# An antibody Fv against a HicB family antitoxin

The surface covered by this binder combined a short strand with neighbouring helices, where nonpolar side chains lay beside acidic ones. It belonged to a bacterial HicB family antitoxin from a type II toxin-antitoxin system, and the sequence may represent only one domain. All structures and binding effects described here came from computation, not measurement.

Target: MKVLAFTAIFRKEGKEYSAFCPEFEVASCGSSIEEAQKNLTEAVHLYLESAKDLGILPDIMEEAGFEENKSVTASERYVAQITTQITGV

Starting Fv: VH: EVQLQQSGGELAKPGASVKMSCKSSGYPFWVLDNHWAKQAAGAGLEWIGYISLAAGKIAYNAAFKGKATLAADKSSSTAYMAAAALTSEDSAVYYCARRFKYYKSYWGQGTTLTVSS VL: DVLMTQAPLTLPVSLGDQASISCRSSQALVDSNGNIRLEWYLQKPGQSPALLIYKGSKRASGVPDRFSGSGSGTDFTLKISRVEAEDLGVYYCFQSVQTPYTFGGGTKLEIK

In silico complex, binder last:
């Protein structure tokens, strides 16, 4: 069994949280960050199972930047918050 | 296997509105994106817009913004396109298409809309 | 918007001939991940469009190997090595690199 590591980006949206996986462009939501993360994990799983059934899973994984030959598959995407100054705010 | 069934042809008067449906089966409904295209008689294909339930995104061709409204209902596995303020220029065959990004593309049989003059 | 220009508009052939259809885009059809977002569709008479080629050169499932796609950047070609009667119809190129997604104007493949 391979472990897939992917990125989740969370956003508070009113009383809910959204979660987004940039590698596969899959979104979910929940009433807490923990729920949104659980829902995103399940959604990504179903998305990849559908890609497998359609015979395109290798293409999907390659496009997302995953290496298929490792016991832990991780994206080569990197996320950071960076700052700049703006006037008028 | 993905299967698409579009709603039947429509006759409409100028100024009316119409709502077309595209029911799909196979794989979870939200996984494939829902696209719509227009083909007027003797003309080429024109992309209207799409809904991606997977990504939580919607986009329209600016030429159809305000004319077309897209919706998707996960519980019935059905995508919808409504068109308002119809004119004879809206007479066309309208296709729905289900796409897994650019790897897979499945098309409905088309819905013919005829707007009387 | 990405303009997609096909040539020729009409391509008369005899059965068994080679056919070559050109598609040129107003900008490169490569996304930020290096993937070519160019597809070819065939619309046979009275039918819905069907996918032939994706990623510029990859054949969709069930598409005969007499169909081949090539090209990069802004210049793309679909070739049919030996035209058969079931190949007749209108061919469209399509880009999905940026919204609005756009089709070429179509190339009608017909018997001479």
């Amino acid at each position: 069994m391979k472990v897939l590591a992917f990125t989740a980006i969370f956003r508070k949206e009113g009383k809910e949280y959204s979660a987004f996986c940039p590698e596969f462009e899959v979104a979910s939501c929940g009433s807490s960050i923990e729920e949104a993360q659980k829902n995103l994990t399940e959604a990504v799983h179903l998305y990849l199972e559908s890609a497998k059934d359609l015979g395109i899973l290798p293409d999907i994984m390659e496009e997302a930047g995953f290496e298929e030959n490792k016991s832990v598959t991780a994206s080569e995407r990197y996320v950071a918050q960076i700052t700049t100054q703006i006037t008028g705010v | 296997e993905v299967q698409l069934q579009q709603s039947g042809g429509e006759l409409a008067k100028p100024g009316a509105s119409v709502k077309m449906s595209c029911k799909s089966s196979g794989y979870p409904f939200w996984v494939l994106d829902n696209h719509w295209a227009k083909q007027a008689a003797g003309a080429g294909l024109e992309w209207i817009g799409y809904i991606s339930l997977a990504a939580g995104k919607i986009a329209y061709n600016a030429a159809f913004k305000g004319k077309a409204t897209l919706a998707a209902d996960k519980s019935s596995s059905t995508a919808y396109m409504a068109a308002a303020a119809l004119t004879s220029e809206d007479s066309a065959v309208y296709y729905c298409a289900r796409r897994f990004k650019y790897y897979k593309s499945y098309w409905g049989q088309g819905t013919t809309l005829t707007v009387s003059s | 918007d990405v303009l997609m220009t096909q040539a020729p508009l009409t391509l008369p052939v005899s059965l068994g001939d080679q056919a070559s259809i050109s598609c040129r885009s107003s900008q490169a059809l490569v996304d930020s991940n290096g993937n070519i977002r160019l597809e070819w569709y065939l619309q046979k008479p009275g039918q819905s469009p069907a996918l032939l080629i994706y990623k510029g050169s990859k054949r969709a499932s069930g598409v005969p190997d007499r169909f081949s796609g090539s090209g990069s950047g802004t210049d793309f070609t679909l070739k049919i090595s030996r035209v058969e009667a079931e190949d007749l119809g209108v061919y469209y190129c399509f880009q999905s690199v940026q919204t609005p997604y756009t089709f070429g104007g179509g190339t009608k493949l017909e018997i001479k």

Binder residues carry H: for the heavy chain or L: for the light chain, and target residues have no prefix. Numbering is sequential along each chain. Each candidate was made from, and compared with, the best design so far.

## The heavy-chain loops across strand and helices

The first candidate was H:Ala54→Leu + H:Lys101→Arg. The alanine made a backbone-to-backbone hydrogen bond with Ala27, while the lysine only grazed Glu23, Phe24, Tyr47, Ile60 and Glu63. The pair is worth a look, because it impaired predicted binding. The leucine kept the backbone bond and reached Val26 and Tyr47, and the arginine hydrogen-bonded to Tyr47 and the Phe24 backbone. However, H:Trp30 lost its packing on Tyr47, so the new contacts may have displaced a better one.

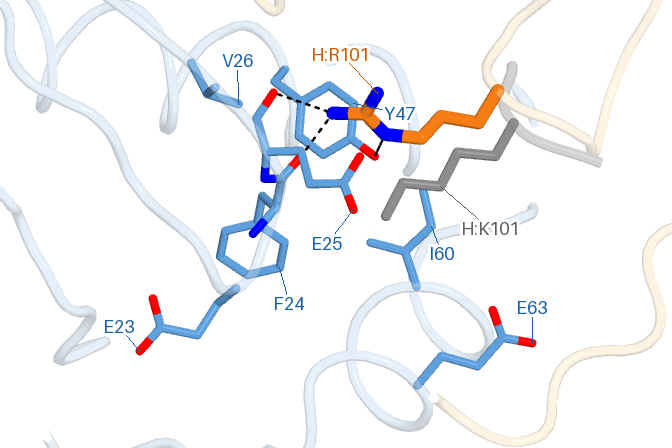
H:Lys101→Arg near Phe24, Glu25 and Tyr47, with the old side chain gray, the new one orange and target residues blue, as in all close-ups. Throughout, dashed lines are the polar contacts of just the one model drawn; the text counts only contacts that most of the models share.

Next came H:Lys101→His + H:Tyr103→Phe. The lysine's contacts were light, whereas the tyrosine lay against Ile56, Asp59 and Ile60 and hydrogen-bonded to Glu63 and the Asp59 backbone. The bottom line was far poorer predicted binding. No reliable pose emerged, and this candidate alone could not show which mutation was responsible.

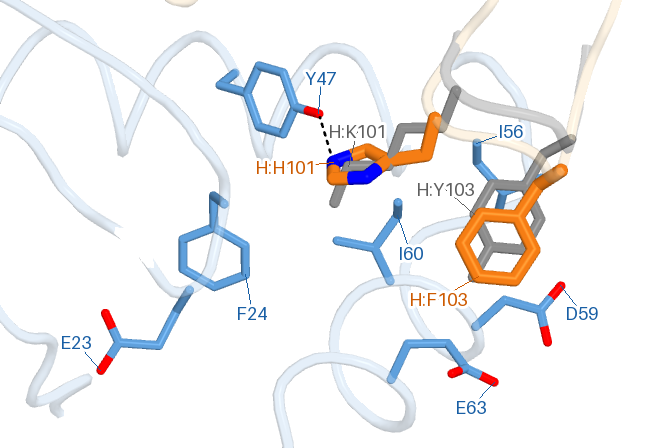
H:Lys101→His + H:Tyr103→Phe with Phe24, Tyr47, Ile56, Asp59, Ile60 and Glu63.

H:Ala55→Phe enlarged a residue that rested against Glu25. The variant's predicted affinity decreased sharply. The complex could not be modelled with confidence, though a ring may simply have been too bulky so close to the strand.

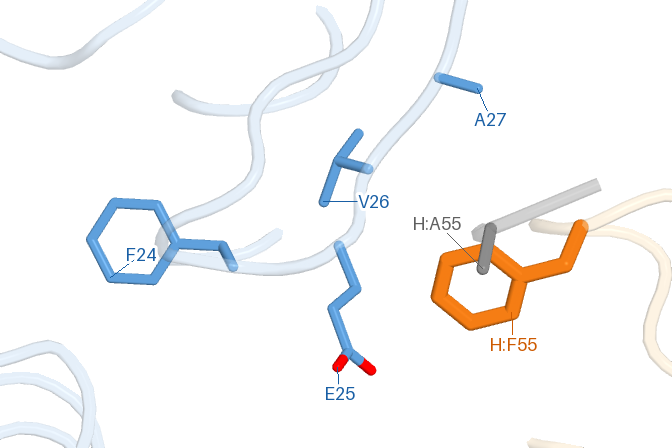
H:Ala55→Phe beside Phe24, Glu25, Val26 and Ala27.

H:Val31→Thr + H:Lys57→Asn changed a valine packed against Tyr47 and Ser50 and a lysine that just reached Glu25. As far as predicted binding went, the pair was detrimental. The pose was uncertain, so contacts offered no explanation. Adding polarity beside Tyr47 or removing positive charge near Glu25 could each have cost something.

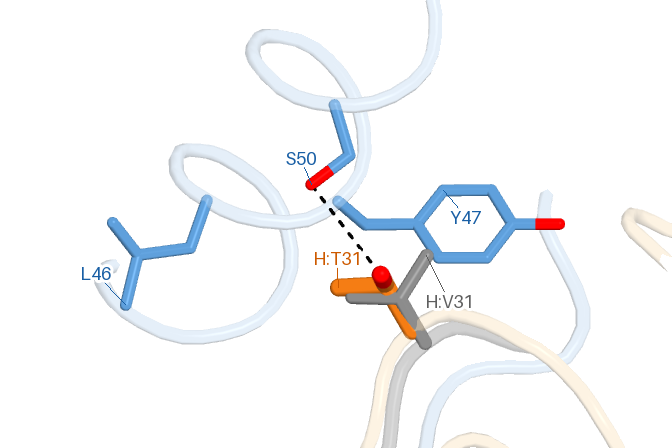
H:Val31→Thr with Leu46, Tyr47 and Ser50.

## CDR-H3 and its neighbours

H:Phe100→Leu + H:Tyr102→Gly removed two rings. The phenylalanine covered Tyr47, Ser50, Ala51, Leu54, Ile56 and Ile60, and the tyrosine leaned on and hydrogen-bonded to Glu63. The modelled interface was plausibly as stable as before. The leucine retained only Tyr47 and Ile56, and the glycine made no lasting contact. Perhaps in compensation, H:Lys101 formed a salt bridge with Glu25 and L:Asn35 bonded to the Glu63 backbone.

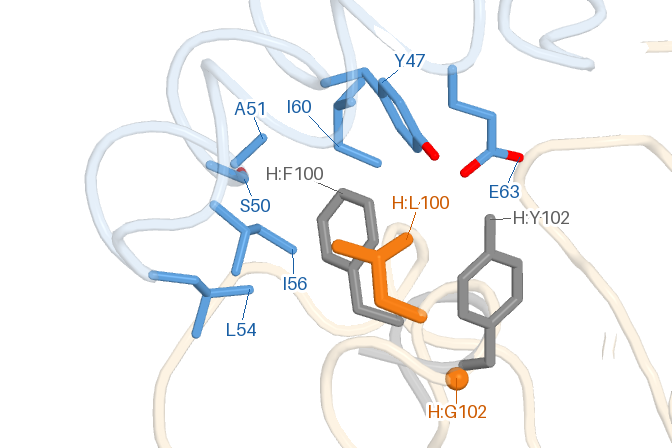
H:Phe100→Leu + H:Tyr102→Gly with Tyr47, Leu54, Ile56, Ile60 and Glu63.

H:Tyr103→Asn + L:Tyr54→Glu replaced the tyrosine spanning Ile56, Asp59, Ile60 and Glu63, along with a framework tyrosine that brushed Asp59. The change seemed to do little to predicted binding. The asparagine kept a hydrogen bond to Glu63, the glutamate sat near the like-charged Asp59, and several heavy-chain contacts disappeared. These costs may have been offset by L:Lys55, which paired with Asp59 and packed on Glu63, and by L:Asn33 bonding to the Glu63 backbone.

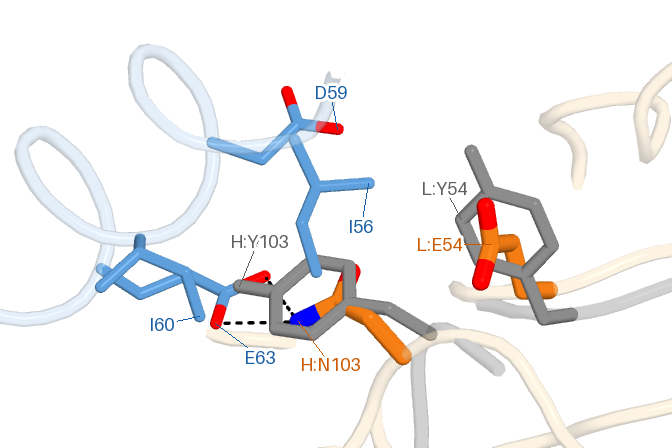
H:Tyr103→Asn + L:Tyr54→Glu with Ile56, Asp59, Ile60 and Glu63.

H:Lys57→Arg + H:Tyr103→Phe altered the lysine at the fringe of Glu25 and removed the hydroxyl from the same heavy-chain tyrosine. This pair is worth a look, because it improved predicted binding, and it became the best design so far. The arginine formed a salt bridge with Glu25, probably helped by its long reach and broad charged tip. The phenylalanine gave up the hydrogen bonds but packed against Ile56, Asp59, Ile60 and Glu63. Neither mutation was tested alone, so the credit could not be divided.

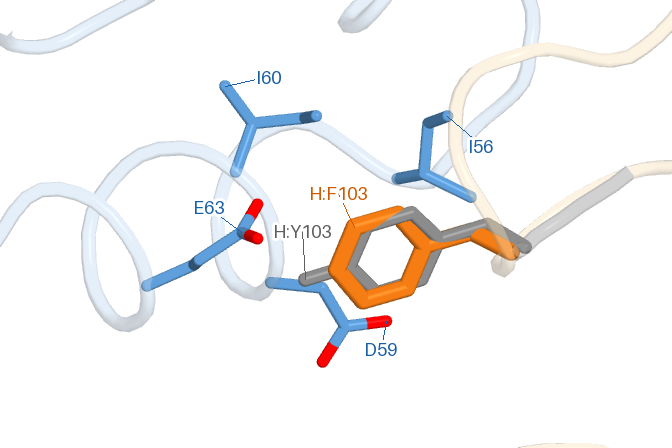
H:Tyr103→Phe with Ile56, Asp59, Ile60 and Glu63.

## Around Tyr47 and Glu25

H:Ala54→Ile placed a branched side chain on the residue whose backbone bonded to Ala27. The bottom line was poorer predicted binding. The bond survived and the isoleucine touched Val26 and Tyr47, but H:Trp30 lost Tyr47 and H:Ala55 lost Glu25. As with leucine, extra bulk here appeared to compete with the tryptophan.

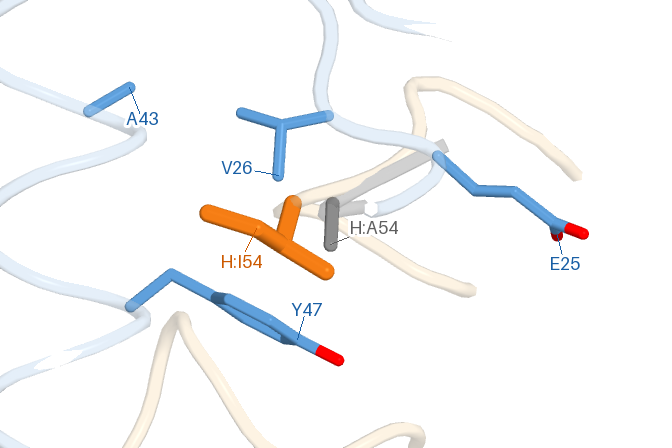
H:Ala54→Ile with Glu25, Val26, Ala43 and Tyr47.

H:Trp30→Leu shrank that tryptophan, which lay across Ala43, Leu46 and Tyr47. The variant's computed affinity decreased greatly. Leucine reached only Leu46, which H:Val31 now also touched, while H:Ala55 left Glu25 and H:Lys104 lost a hydrogen bond to the Leu54 backbone. Being nonpolar was apparently not enough, and the site probably needed the breadth of the indole ring.

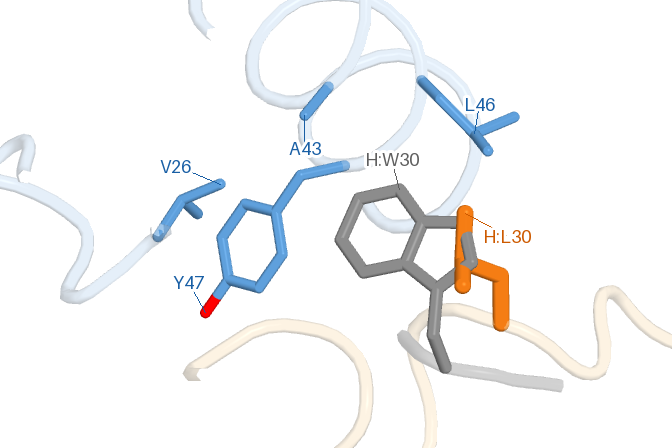
H:Trp30→Leu with Val26, Ala43, Leu46 and Tyr47.

H:Arg57→Glu + H:Tyr106→Asn reversed the charge paired with Glu25 and replaced a tyrosine in marginal contact with Leu54. For predicted binding, this was strongly detrimental. Neither new residue held a steady contact, and the same H:Ala55 and H:Lys104 contacts were lost. Trading a salt bridge for like charges was the likelier cause, although the second mutation may have contributed.

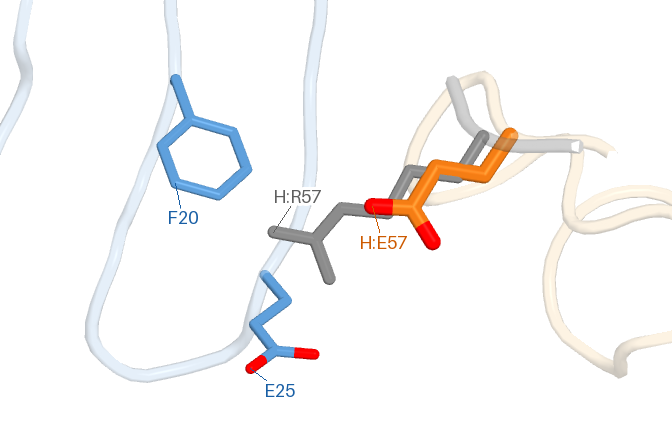
H:Arg57→Glu with Phe20 and Glu25.

## The helical face and its rim

H:Phe100→Tyr + L:Asn33→Gln added a hydroxyl to the ring seated among Tyr47, Leu54, Ile56 and Ile60, and lengthened an asparagine that skimmed Glu63. The modelled interface was plausibly less stable. The tyrosine bonded to the Tyr47 backbone and kept most of the packing, but no longer covered Ser50. The glutamine merely brushed Pro22, Glu63 and Arg77. H:Ala54 and H:Lys101 gained packing on Tyr47, while H:Ala55 lost Glu25. Burying a hydroxyl may have cost more than its bond returned, but the pairing left that unproven.

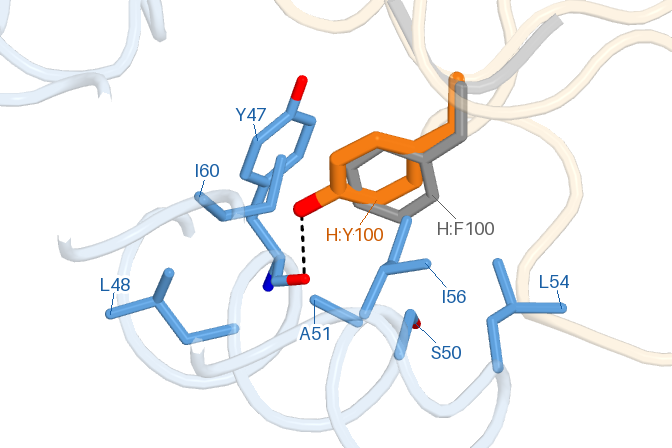
H:Phe100→Tyr with Tyr47, Ser50, Ala51, Leu54, Ile56 and Ile60.

L:Asn35→Phe replaced another asparagine that scarcely reached Glu63. The change seemed to help predicted binding, and it was carried forward in the best design so far. The ring packed against Glu63. Glutamate has a nonpolar stem beneath its charged tip, and covering that stem may explain the gain.

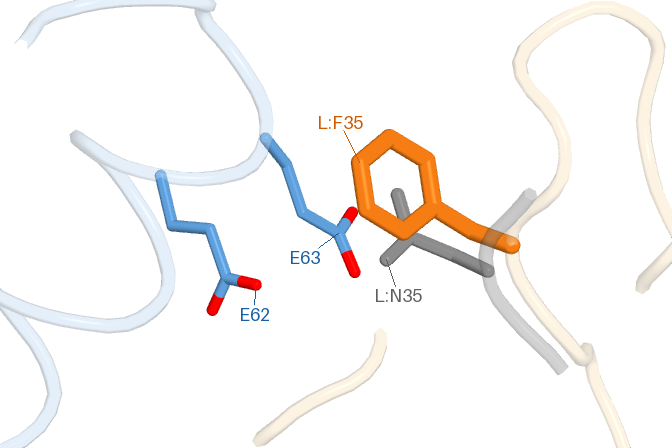
L:Asn35→Phe with Glu62 and Glu63.

H:Tyr27→Thr + L:Lys58→His changed a tyrosine lying on Ser50, Asp53 and Leu54 and a lysine that by now formed a salt bridge with Asp59. The pair is worth a look, because it left predicted binding about the same. Threonine kept only Leu54, histidine made no stable contact, and H:Trp30 lost Leu46, while H:Val2 gained Leu54. The contacts did not fully explain this tolerance, though exposed rim interactions often contribute little.

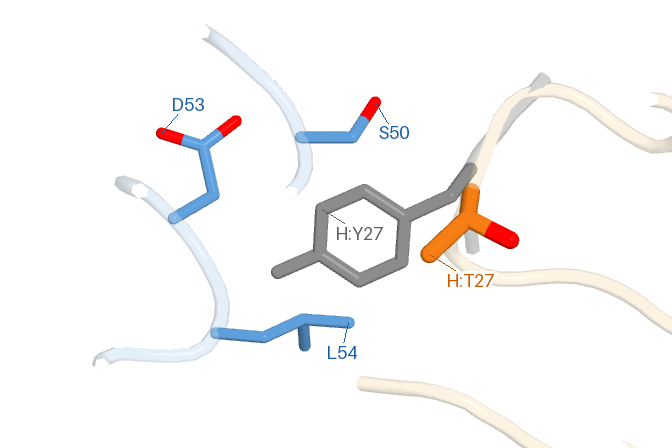
H:Tyr27→Thr with Ser50, Asp53 and Leu54.

## The strand and adjoining loop

H:Ala54→Ile was tried again, now with L:Phe35 present and the alanine still bonded to Ala27. The bottom line was again poorer predicted binding. Isoleucine kept that bond and reached Val26 and Tyr47, but both H:Trp30 and H:Val31 lost Tyr47, and H:Ala55 lost Glu25. The repetition supported crowding as the cause.

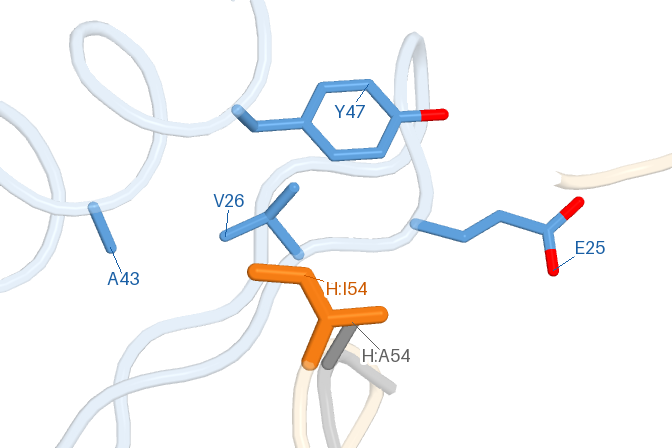
H:Ala54→Ile beside Glu25, Val26, Ala43 and Tyr47.

H:Gly56→Phe added a ring where there had been no persistent target contact. The variant's predicted affinity was roughly maintained. The ring settled against Ala27 and Ser28 while H:Ala55 lost Glu25, so gain and loss may have cancelled.

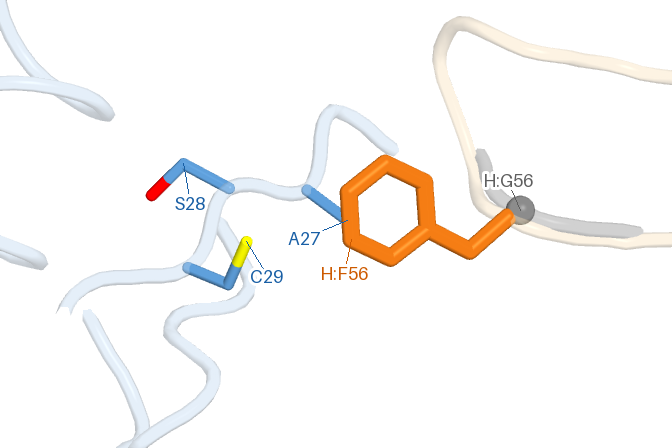
H:Gly56→Phe with Ala27, Ser28 and Cys29.

H:Lys101→His was tested alone. In the best design so far, the lysine hydrogen-bonded to the Phe24 backbone and packed against Tyr47 and Ile60. For predicted binding, the mutation was severely detrimental. No dependable pose was found, as in the earlier pair containing this histidine. A short, mostly neutral ring probably could not replace lysine's reach and charge.

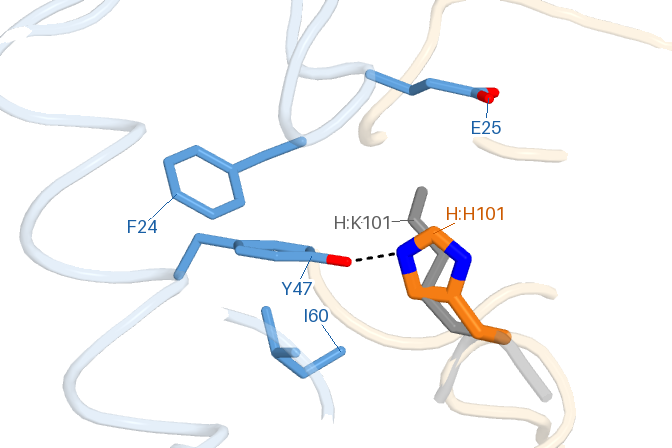
H:Lys101→His with Phe24, Glu25, Tyr47 and Ile60.

## What the target asks of a binder

The best design overall carried H:Lys57→Arg + H:Tyr103→Phe + L:Asn35→Phe. Its predicted binding was far better than that of the starting Fv, although the modelled interface was only moderately certain.

Final Fv: VH: EVQLQQSGGELAKPGASVKMSCKSSGYPFWVLDNHWAKQAAGAGLEWIGYISLAAGRIAYNAAFKGKATLAADKSSSTAYMAAAALTSEDSAVYYCARRFKYFKSYWGQGTTLTVSS VL: DVLMTQAPLTLPVSLGDQASISCRSSQALVDSNGFIRLEWYLQKPGQSPALLIYKGSKRASGVPDRFSGSGSGTDFTLKISRVEAEDLGVYYCFQSVQTPYTFGGGTKLEIK

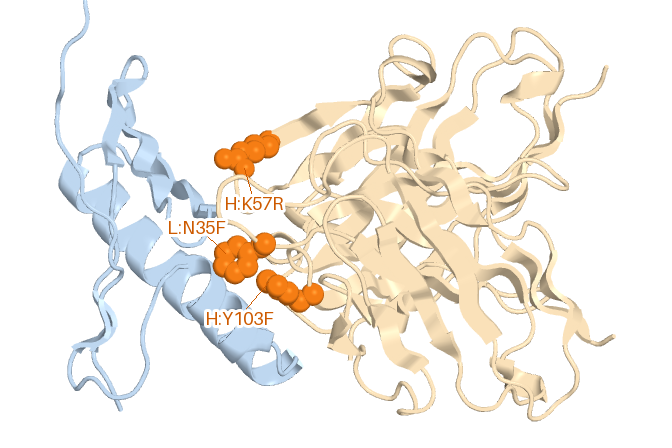
The whole final complex, with the target pale blue, the binder pale orange and side chains that differ from the start as orange spheres.

The predictions favored a nonpolar centre, with broad H:Trp30 over Val26, Ala43, Leu46 and Tyr47, and H:Val31 beside it. H:Phe100 and H:Phe103 covered the patch around Ile56 and Ile60, though smaller residues there were tolerated in pairs where other contacts formed. Along the strand, the models favored small side chains at H:Ala54 and H:Ala55, and the long, flexible H:Lys101 reaching the Phe24 backbone.

At the acidic rim, the favored design set H:Arg57 against Glu25 and the ring of L:Phe35 against Glu63. L:Arg37 and L:Lys55 also paired with acidic residues there, but were never varied. H:Tyr27, H:Gly56 and L:Lys58 appeared more forgiving. The predictions argued against shrinking H:Trp30, enlarging H:Ala54 or H:Ala55, replacing H:Lys101 with histidine and, less certainly, placing a negative charge opposite Glu25.